The binder, a nanobody, covers a patch of strands and adjoining loops on a single-stranded DNA-binding protein from Bacillota, a surface that mixes small polar, charged and hydrophobic side chains. None of these binders has been made or tested, so every structure and binding effect is a prediction.

Target: MNVVVETGRLVADPELRHTTSDIAVTGIRIAVNRPWRKDQEQKADFLDVTAWRGTAEFICRNFSKGDMIEVHGALRVADDYTDHDGNKRYGRPYILANDVGFCGSKSNAKKDTTSSSPKSVSGDTGDFQALPDDDDLPF

Starting binder: QVQLQESGGGLVQAGGSLRLSCAASGSILFDAEKGWYRQAPGKQRELVAVILFGEFKYADSVKGRFTISRDNAKNTVYLQMDSLRPEDTAVYYCNAERLQPGLYEYWGQGTQVTVSS

In silico complex, binder last:
Amino acid sequence: MNVVVETGRLVADPELRHTTSDIAVTGIRIAVNRPWRKDQEQKADFLDVTAWRGTAEFICRNFSKGDMIEVHGALRVADDYTDHDGNKRYGRPYILANDVGFCGSKSNAKKDTTSSSPKSVSGDTGDFQALPDDDDLPF
Amino acid sequence: QVQLQESGGGLVQAGGSLRLSCAASGSILFDAEKGWYRQAPGKQRELVAVILFGEFKYADSVKGRFTISRDNAKNTVYLQMDSLRPEDTAVYYCNAERLQPGLYEYWGQGTQVTVSS
Repeated sequence: MNVVVETGRLVADPELRHTTSDIAVTGIRIAVNRPWRKDQEQKADFLDVTAWRGTAEFICRNFSKGDMIEVHGALRVADDYTDHDGNKRYGRPYILANDVGFCGSKSNAKKDTTSSSPKSVSGDTGDFQALPDDDDLPF
Repeated sequence: QVQLQESGGGLVQAGGSLRLSCAASGSILFDAEKGWYRQAPGKQRELVAVILFGEFKYADSVKGRFTISRDNAKNTVYLQMDSLRPEDTAVYYCNAERLQPGLYEYWGQGTQVTVSS
């Protein structure tokens, strides 16, 4: 069983790309805040997410930089590789998305399955993180 | 770096079978779109088959005759070619495409398949 669920904010606008066989793909990076503590600096984890096909198209159509996104997927580790200098590099972890969802909007209240316009969602709290350090948002 | 090496090509009579193999080194063939393309002399390279997370796509000209498969433990992708015809004669190329760290195409050097009448 390999299941990951994460909620975080996109650090940049998603870009939709296509393989040579015309299969849709996108990669996003999300910032997931760590629990805030009064005597510690606010930190975020940056997680890479890859989506294919309809999930990729849905992300690119409905989400922008700073939006909160809920990701359901599997944790994967990219293969190790040898860089151009001959040094071995370990592959980085990423989430292979099976499904994604809106988070924190009233359109998300168990019945807004027909909407595809997240950029106009009024549930946007205005908080987004272009750079992860020292944001102080509690949970 | 991903490096792809094809094997299994050769000369076969029409109606015969071949199995092509594509071994990857340092590859994430599991997490990438993987496939086979072919190019006959004087023609453009064309799709034969692709696999992505257990889903398949085949060119119409090979449906029912060719089967793509993978062995993740050996980091290898296969093309089983049955009921071969002279028009299947081409150089067959293995291909992989992945997003991480960016959208990259990887190609093998090709293996010749010749189907004689």

Numbering is sequential along each chain and follows no antibody scheme.

Q: The binder's Gln100, in CDR3, hydrogen-bonds to target Thr50. What does Gln100→Tyr do?

A: It is predicted to improve binding and enters the running best. The pose shifts, and the tyrosine lies against target Arg17, Val25, Thr26, Gly27 and Thr50. A broad ring probably covers these strands better than an amide.

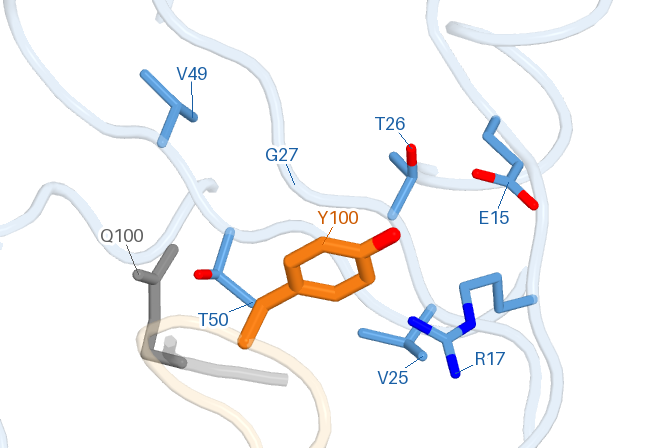
Gln100→Tyr near target Arg17, Val25 and Thr50, with the old side chain gray, the new one orange and target residues blue. These views use one predicted model apiece and draw its polar contacts as dashes; the text goes by what most predictions agree on, which may be fewer bonds.

Q: Framework Lys57 hydrogen-bonds to the backbone of target Ser21 and touches Ile23. What if Lys57→Ile comes with Tyr100→Asp, replacing the ring on the strands?

A: Computed binding falls sharply. No reliable pose emerges, so the lost ring and the lost hydrogen bond both remain suspects.

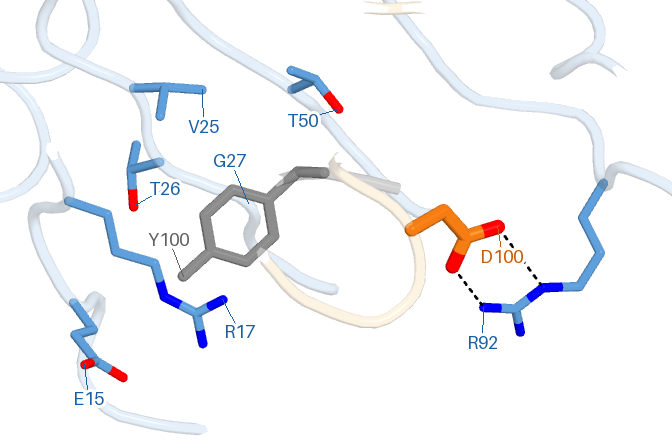
Tyr100→Asp near target Arg17, Val25 and Thr50.

Q: CDR2's Phe53 rests on target Trp52 and Leu96, while CDR3's Glu97 touches target Thr19 and hydrogen-bonds to Thr20. How do Phe53→Asp, Glu97→Asp and Lys57→Ile fare together?

A: They give a predicted loss. The binder cannot be placed with confidence, and no single substitution can be blamed.

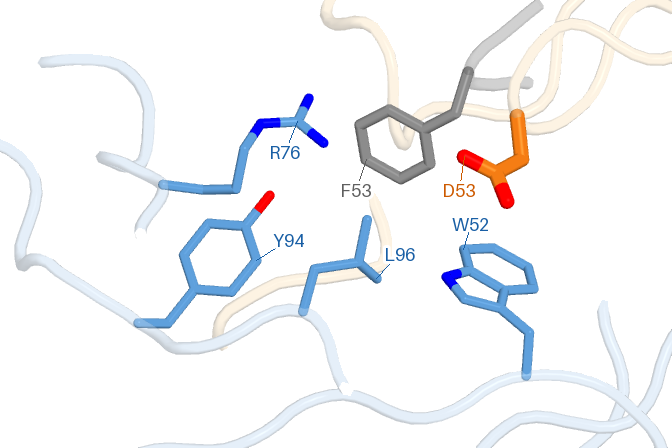
Phe53→Asp near target Trp52, Arg76 and Leu96.

Q: CDR1's Asp31 lies against the like-charged target Asp79, making a backbone hydrogen bond. Suppose Asp31→Ala accompanies Phe53→Trp, enlarging the ring beside target Trp52?

A: The predicted loss is large, and the pose uncertain. Either removing the carboxylate or crowding the neighboring surface could be responsible.

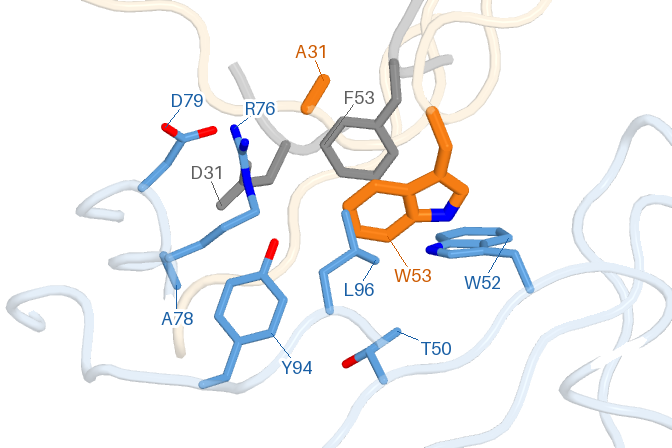
Phe53→Trp and Asp31→Ala, laid onto the earlier pose, near target Trp52, Arg76 and Asp79.

Q: Ile28 and Leu29 of CDR1 only graze target Asp79. What follows from Ile28→Thr with Leu29→Phe?

A: Computed binding goes up, and both join the running best. Thr28 hydrogen-bonds to target Asp79, as does the backbone of Phe29. Polar partners plausibly suit that carboxylate, though this round cannot divide the credit.

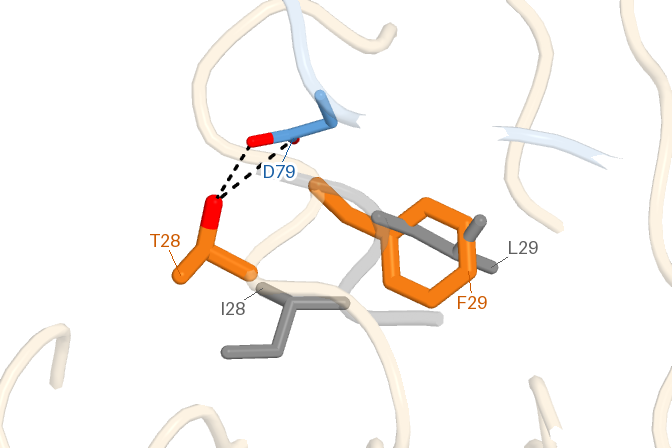
Ile28→Thr and Leu29→Phe beside target Asp79.

Q: The binder's Glu97 hydrogen-bonds to both side chain and backbone of target Thr20. What about Glu97→His alone?

A: Predicted binding is essentially unchanged, and Glu97 stays. The pose shifts and the histidine finds no lasting contact, so those hydrogen bonds appear dispensable here.

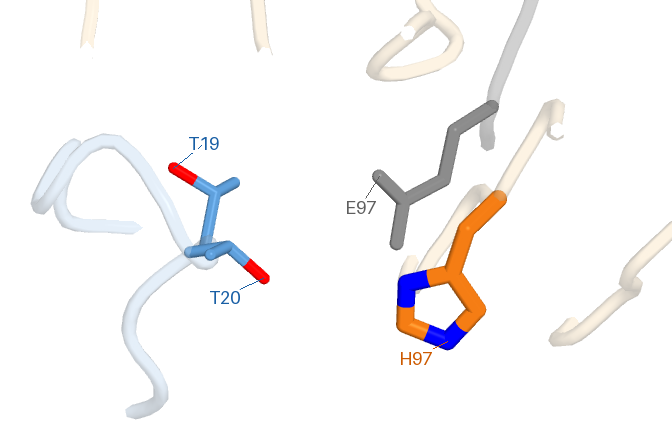
Glu97→His near target Thr19 and Thr20.

Q: In the running best, Asp31 forms a salt bridge with target Arg76 and a hydrogen bond with Tyr94, while still near Asp79. How does Asp31→Met fare?

A: It is predicted to impair binding severely, leaving no dependable pose. Methionine cannot replace those polar interactions, which probably outweigh any repulsion from target Asp79. The earlier alanine result fits this reading.

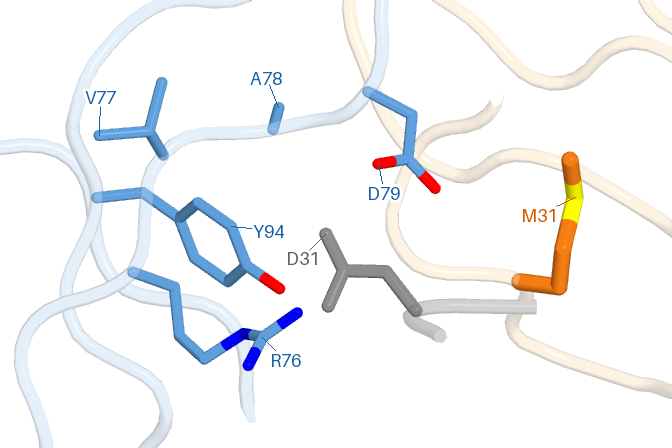
Asp31→Met, laid onto the earlier pose, near target Arg76, Asp79 and Tyr94.

Q: The binder's Phe29 holds target Asp79 through its backbone alone. What happens with Phe29→Ser?

A: Computed binding goes down. Serine keeps the backbone bond and adds its own, but binder Thr28 loses its bond to Asp79. The two hydroxyls may compete for one partner.

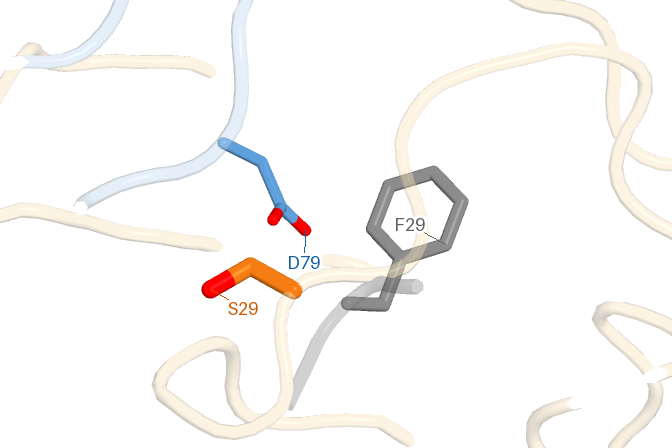
Phe29→Ser beside target Asp79.

Q: CDR3's Pro101 sits against target Tyr94. What if Pro101→Arg is paired with Phe53→Asp, taking the ring off target Trp52 and Leu96?

A: This round brings a predicted loss. In a shifted pose, Asp53 has no stable partner and Arg101 approaches target Arg29 and Arg92. Lost packing and charge repulsion may both contribute.

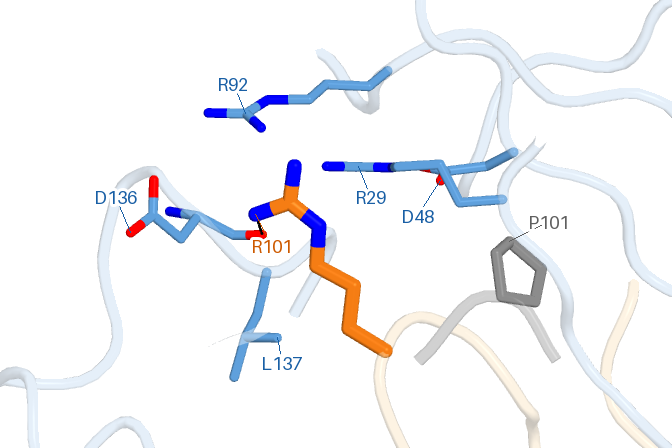
Pro101→Arg near target Arg29, Asp48 and Arg92, with the old binder laid onto the new pose.

Q: CDR2's Leu52 nestles against target Ile23 and Trp52, and binder Glu97 still holds target Thr20. What does shortening both, with Leu52→Val and Glu97→Asp, do?

A: Computed binding drops steeply, without a trustworthy pose. Since position 97 tolerates histidine, lost leucine packing is a plausible cause, but aspartate is never tested alone.

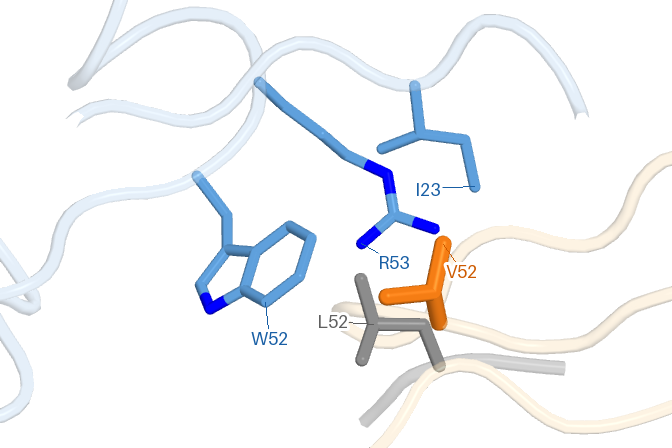
Leu52→Val, laid onto the earlier pose, near target Ile23, Trp52 and Arg53.

Q: The binder's Thr28 hydrogen-bonds to target Asp79. What comes of Thr28→Ser?

A: Predicted binding holds about level, and Thr28 stays. Serine makes the same bond, suggesting that threonine's methyl group adds little.

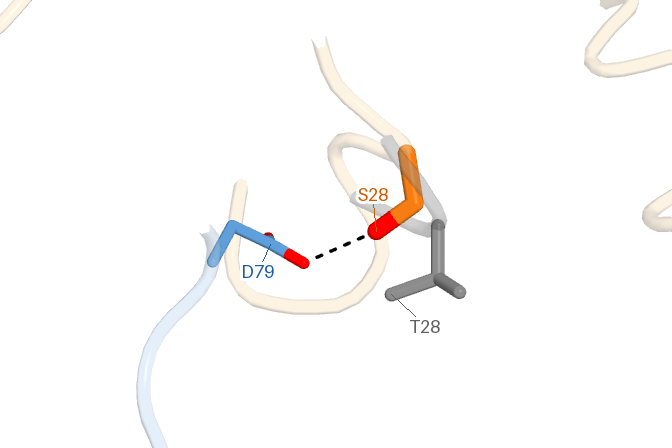
Thr28→Ser beside target Asp79.

Q: CDR3's Tyr104 leans on target Tyr81, while binder Lys57 and Glu97 hold the target loop at Ser21 and Thr20. How about Lys57→Ser, Glu97→Leu and Tyr104→Val together?

A: A large predicted loss follows. With no reliable pose, we can only infer that giving up polar and aromatic contacts at once costs too much.

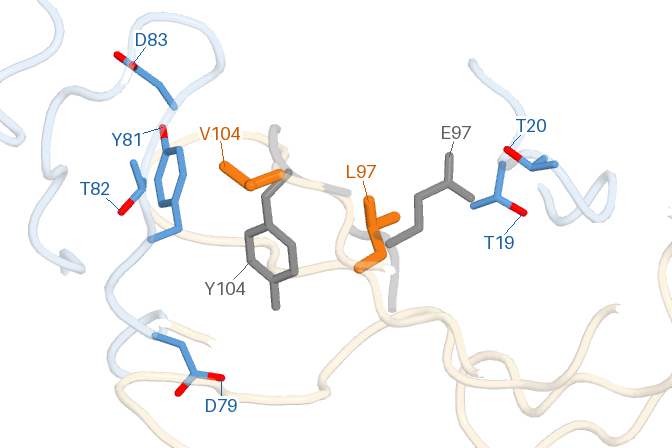
Glu97→Leu and Tyr104→Val, laid onto the earlier pose, near target Thr19, Thr20 and Tyr81.

Q: CDR1's Lys34 has no regular target contact, and binder Phe53 still covers target Trp52 and Leu96. What do Lys34→Arg and Phe53→Asp give?

A: They give a predicted gain and become part of the running best. Asp53 touches target Trp52 and forms a salt bridge with Arg76, while binder Arg34 remains unengaged. The bridge, absent when Asp53 accompanies Arg101, may be the difference. The contacts do not explain what Arg34 contributes.

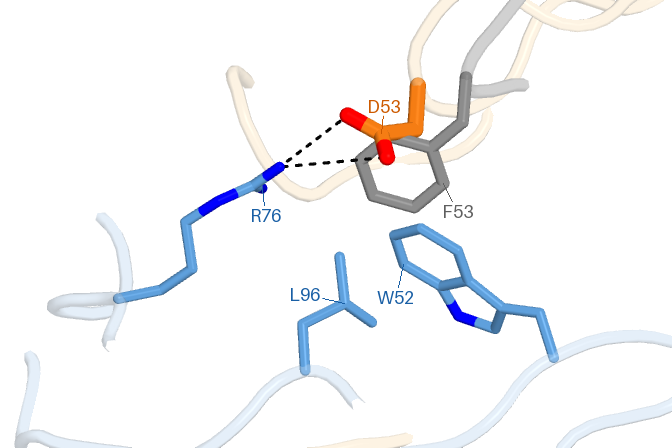
Phe53→Asp near target Trp52, Arg76 and Leu96.

Q: CDR3's Leu99 contacts target Arg17, His18, Thr19 and Val25. What if Leu99→Tyr comes with Tyr104→Val, replacing the ring on target Tyr81?

A: The pair is predicted to impair binding. The pose shifts, putting Tyr99 on target Val25, Thr26, Gly27 and Thr50. Val104 makes no lasting contact, and binder Asp53 leaves target Trp52. These losses may outweigh the new packing.

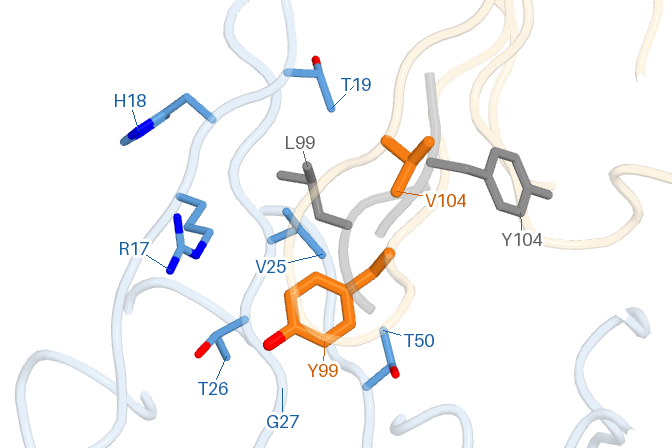
Leu99→Tyr and Tyr104→Val, with target Arg17, Val25 and Thr50.

Q: CDR1's Ala32 has no stable target partner, binder Leu99 lies by target Arg17 and Val25, and binder Pro101 meets target Tyr94. How do Ala32→Ile, Leu99→Phe and Pro101→Arg fare?

A: Computed binding rises, and all three are kept. In a shifted pose, Phe99 covers target Val25, Thr26, Gly27 and Thr50, with a backbone hydrogen bond to Thr50. Arg101 again nears target Arg29 and Arg92, but now forms a salt bridge with Asp48 that may offset the repulsion. Ile32 only brushes target Asp79, and several CDR1 hydrogen bonds to that residue disappear. No substitution can claim the gain alone.

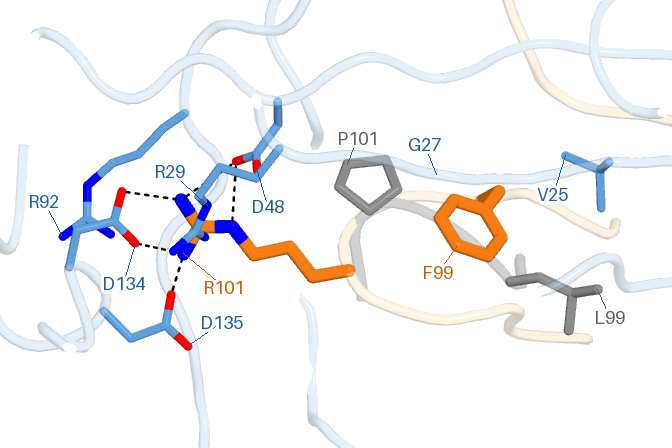
Leu99→Phe and Pro101→Arg near target Val25, Arg29, Asp48 and Arg92.

This design is the overall best, with a confidently modelled interface and far better predicted binding than the start. It carries Ile28→Thr, Leu29→Phe, Ala32→Ile, Lys34→Arg, Phe53→Asp, Leu99→Phe, Gln100→Tyr and Pro101→Arg.

Final binder: QVQLQESGGGLVQAGGSLRLSCAASGSTFFDIERGWYRQAPGKQRELVAVILDGEFKYADSVKGRFTISRDNAKNTVYLQMDSLRPEDTAVYYCNAERFYRGLYEYWGQGTQVTVSS

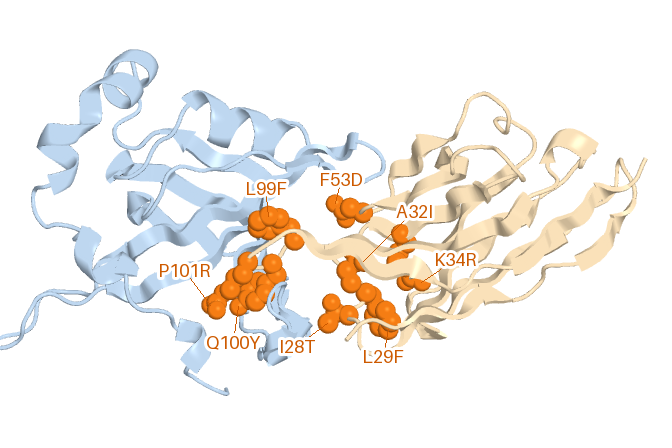
The final complex, with the target pale blue, the binder pale orange and side chains that differ from the start as orange spheres.

The predictions favor an aromatic CDR3. Tyr100 is the one gain shown in isolation, and it ends up against target Ala78, Tyr81, Arg92 and Tyr94. Binder Phe99 takes over the strands around target Val25, and binder Tyr104 stays on target Tyr81. In CDR1 the predictions favor aspartate at 31, hydrogen-bonded to target Tyr94, and accept either small hydroxyl side chain at 28. The binder's hydrophobic Leu52 and hydrogen-bonding Lys57 look worth keeping, though that evidence comes from combined substitutions.

Charges at binder positions 53 and 101 depend on context: each accompanies a predicted gain only in a round where it finds an opposite charge, and Asp53's bridge does not persist in the final model. The predictions argue against methionine at 31 and serine at 29 and, less directly, against removing the rings at 100 and 104.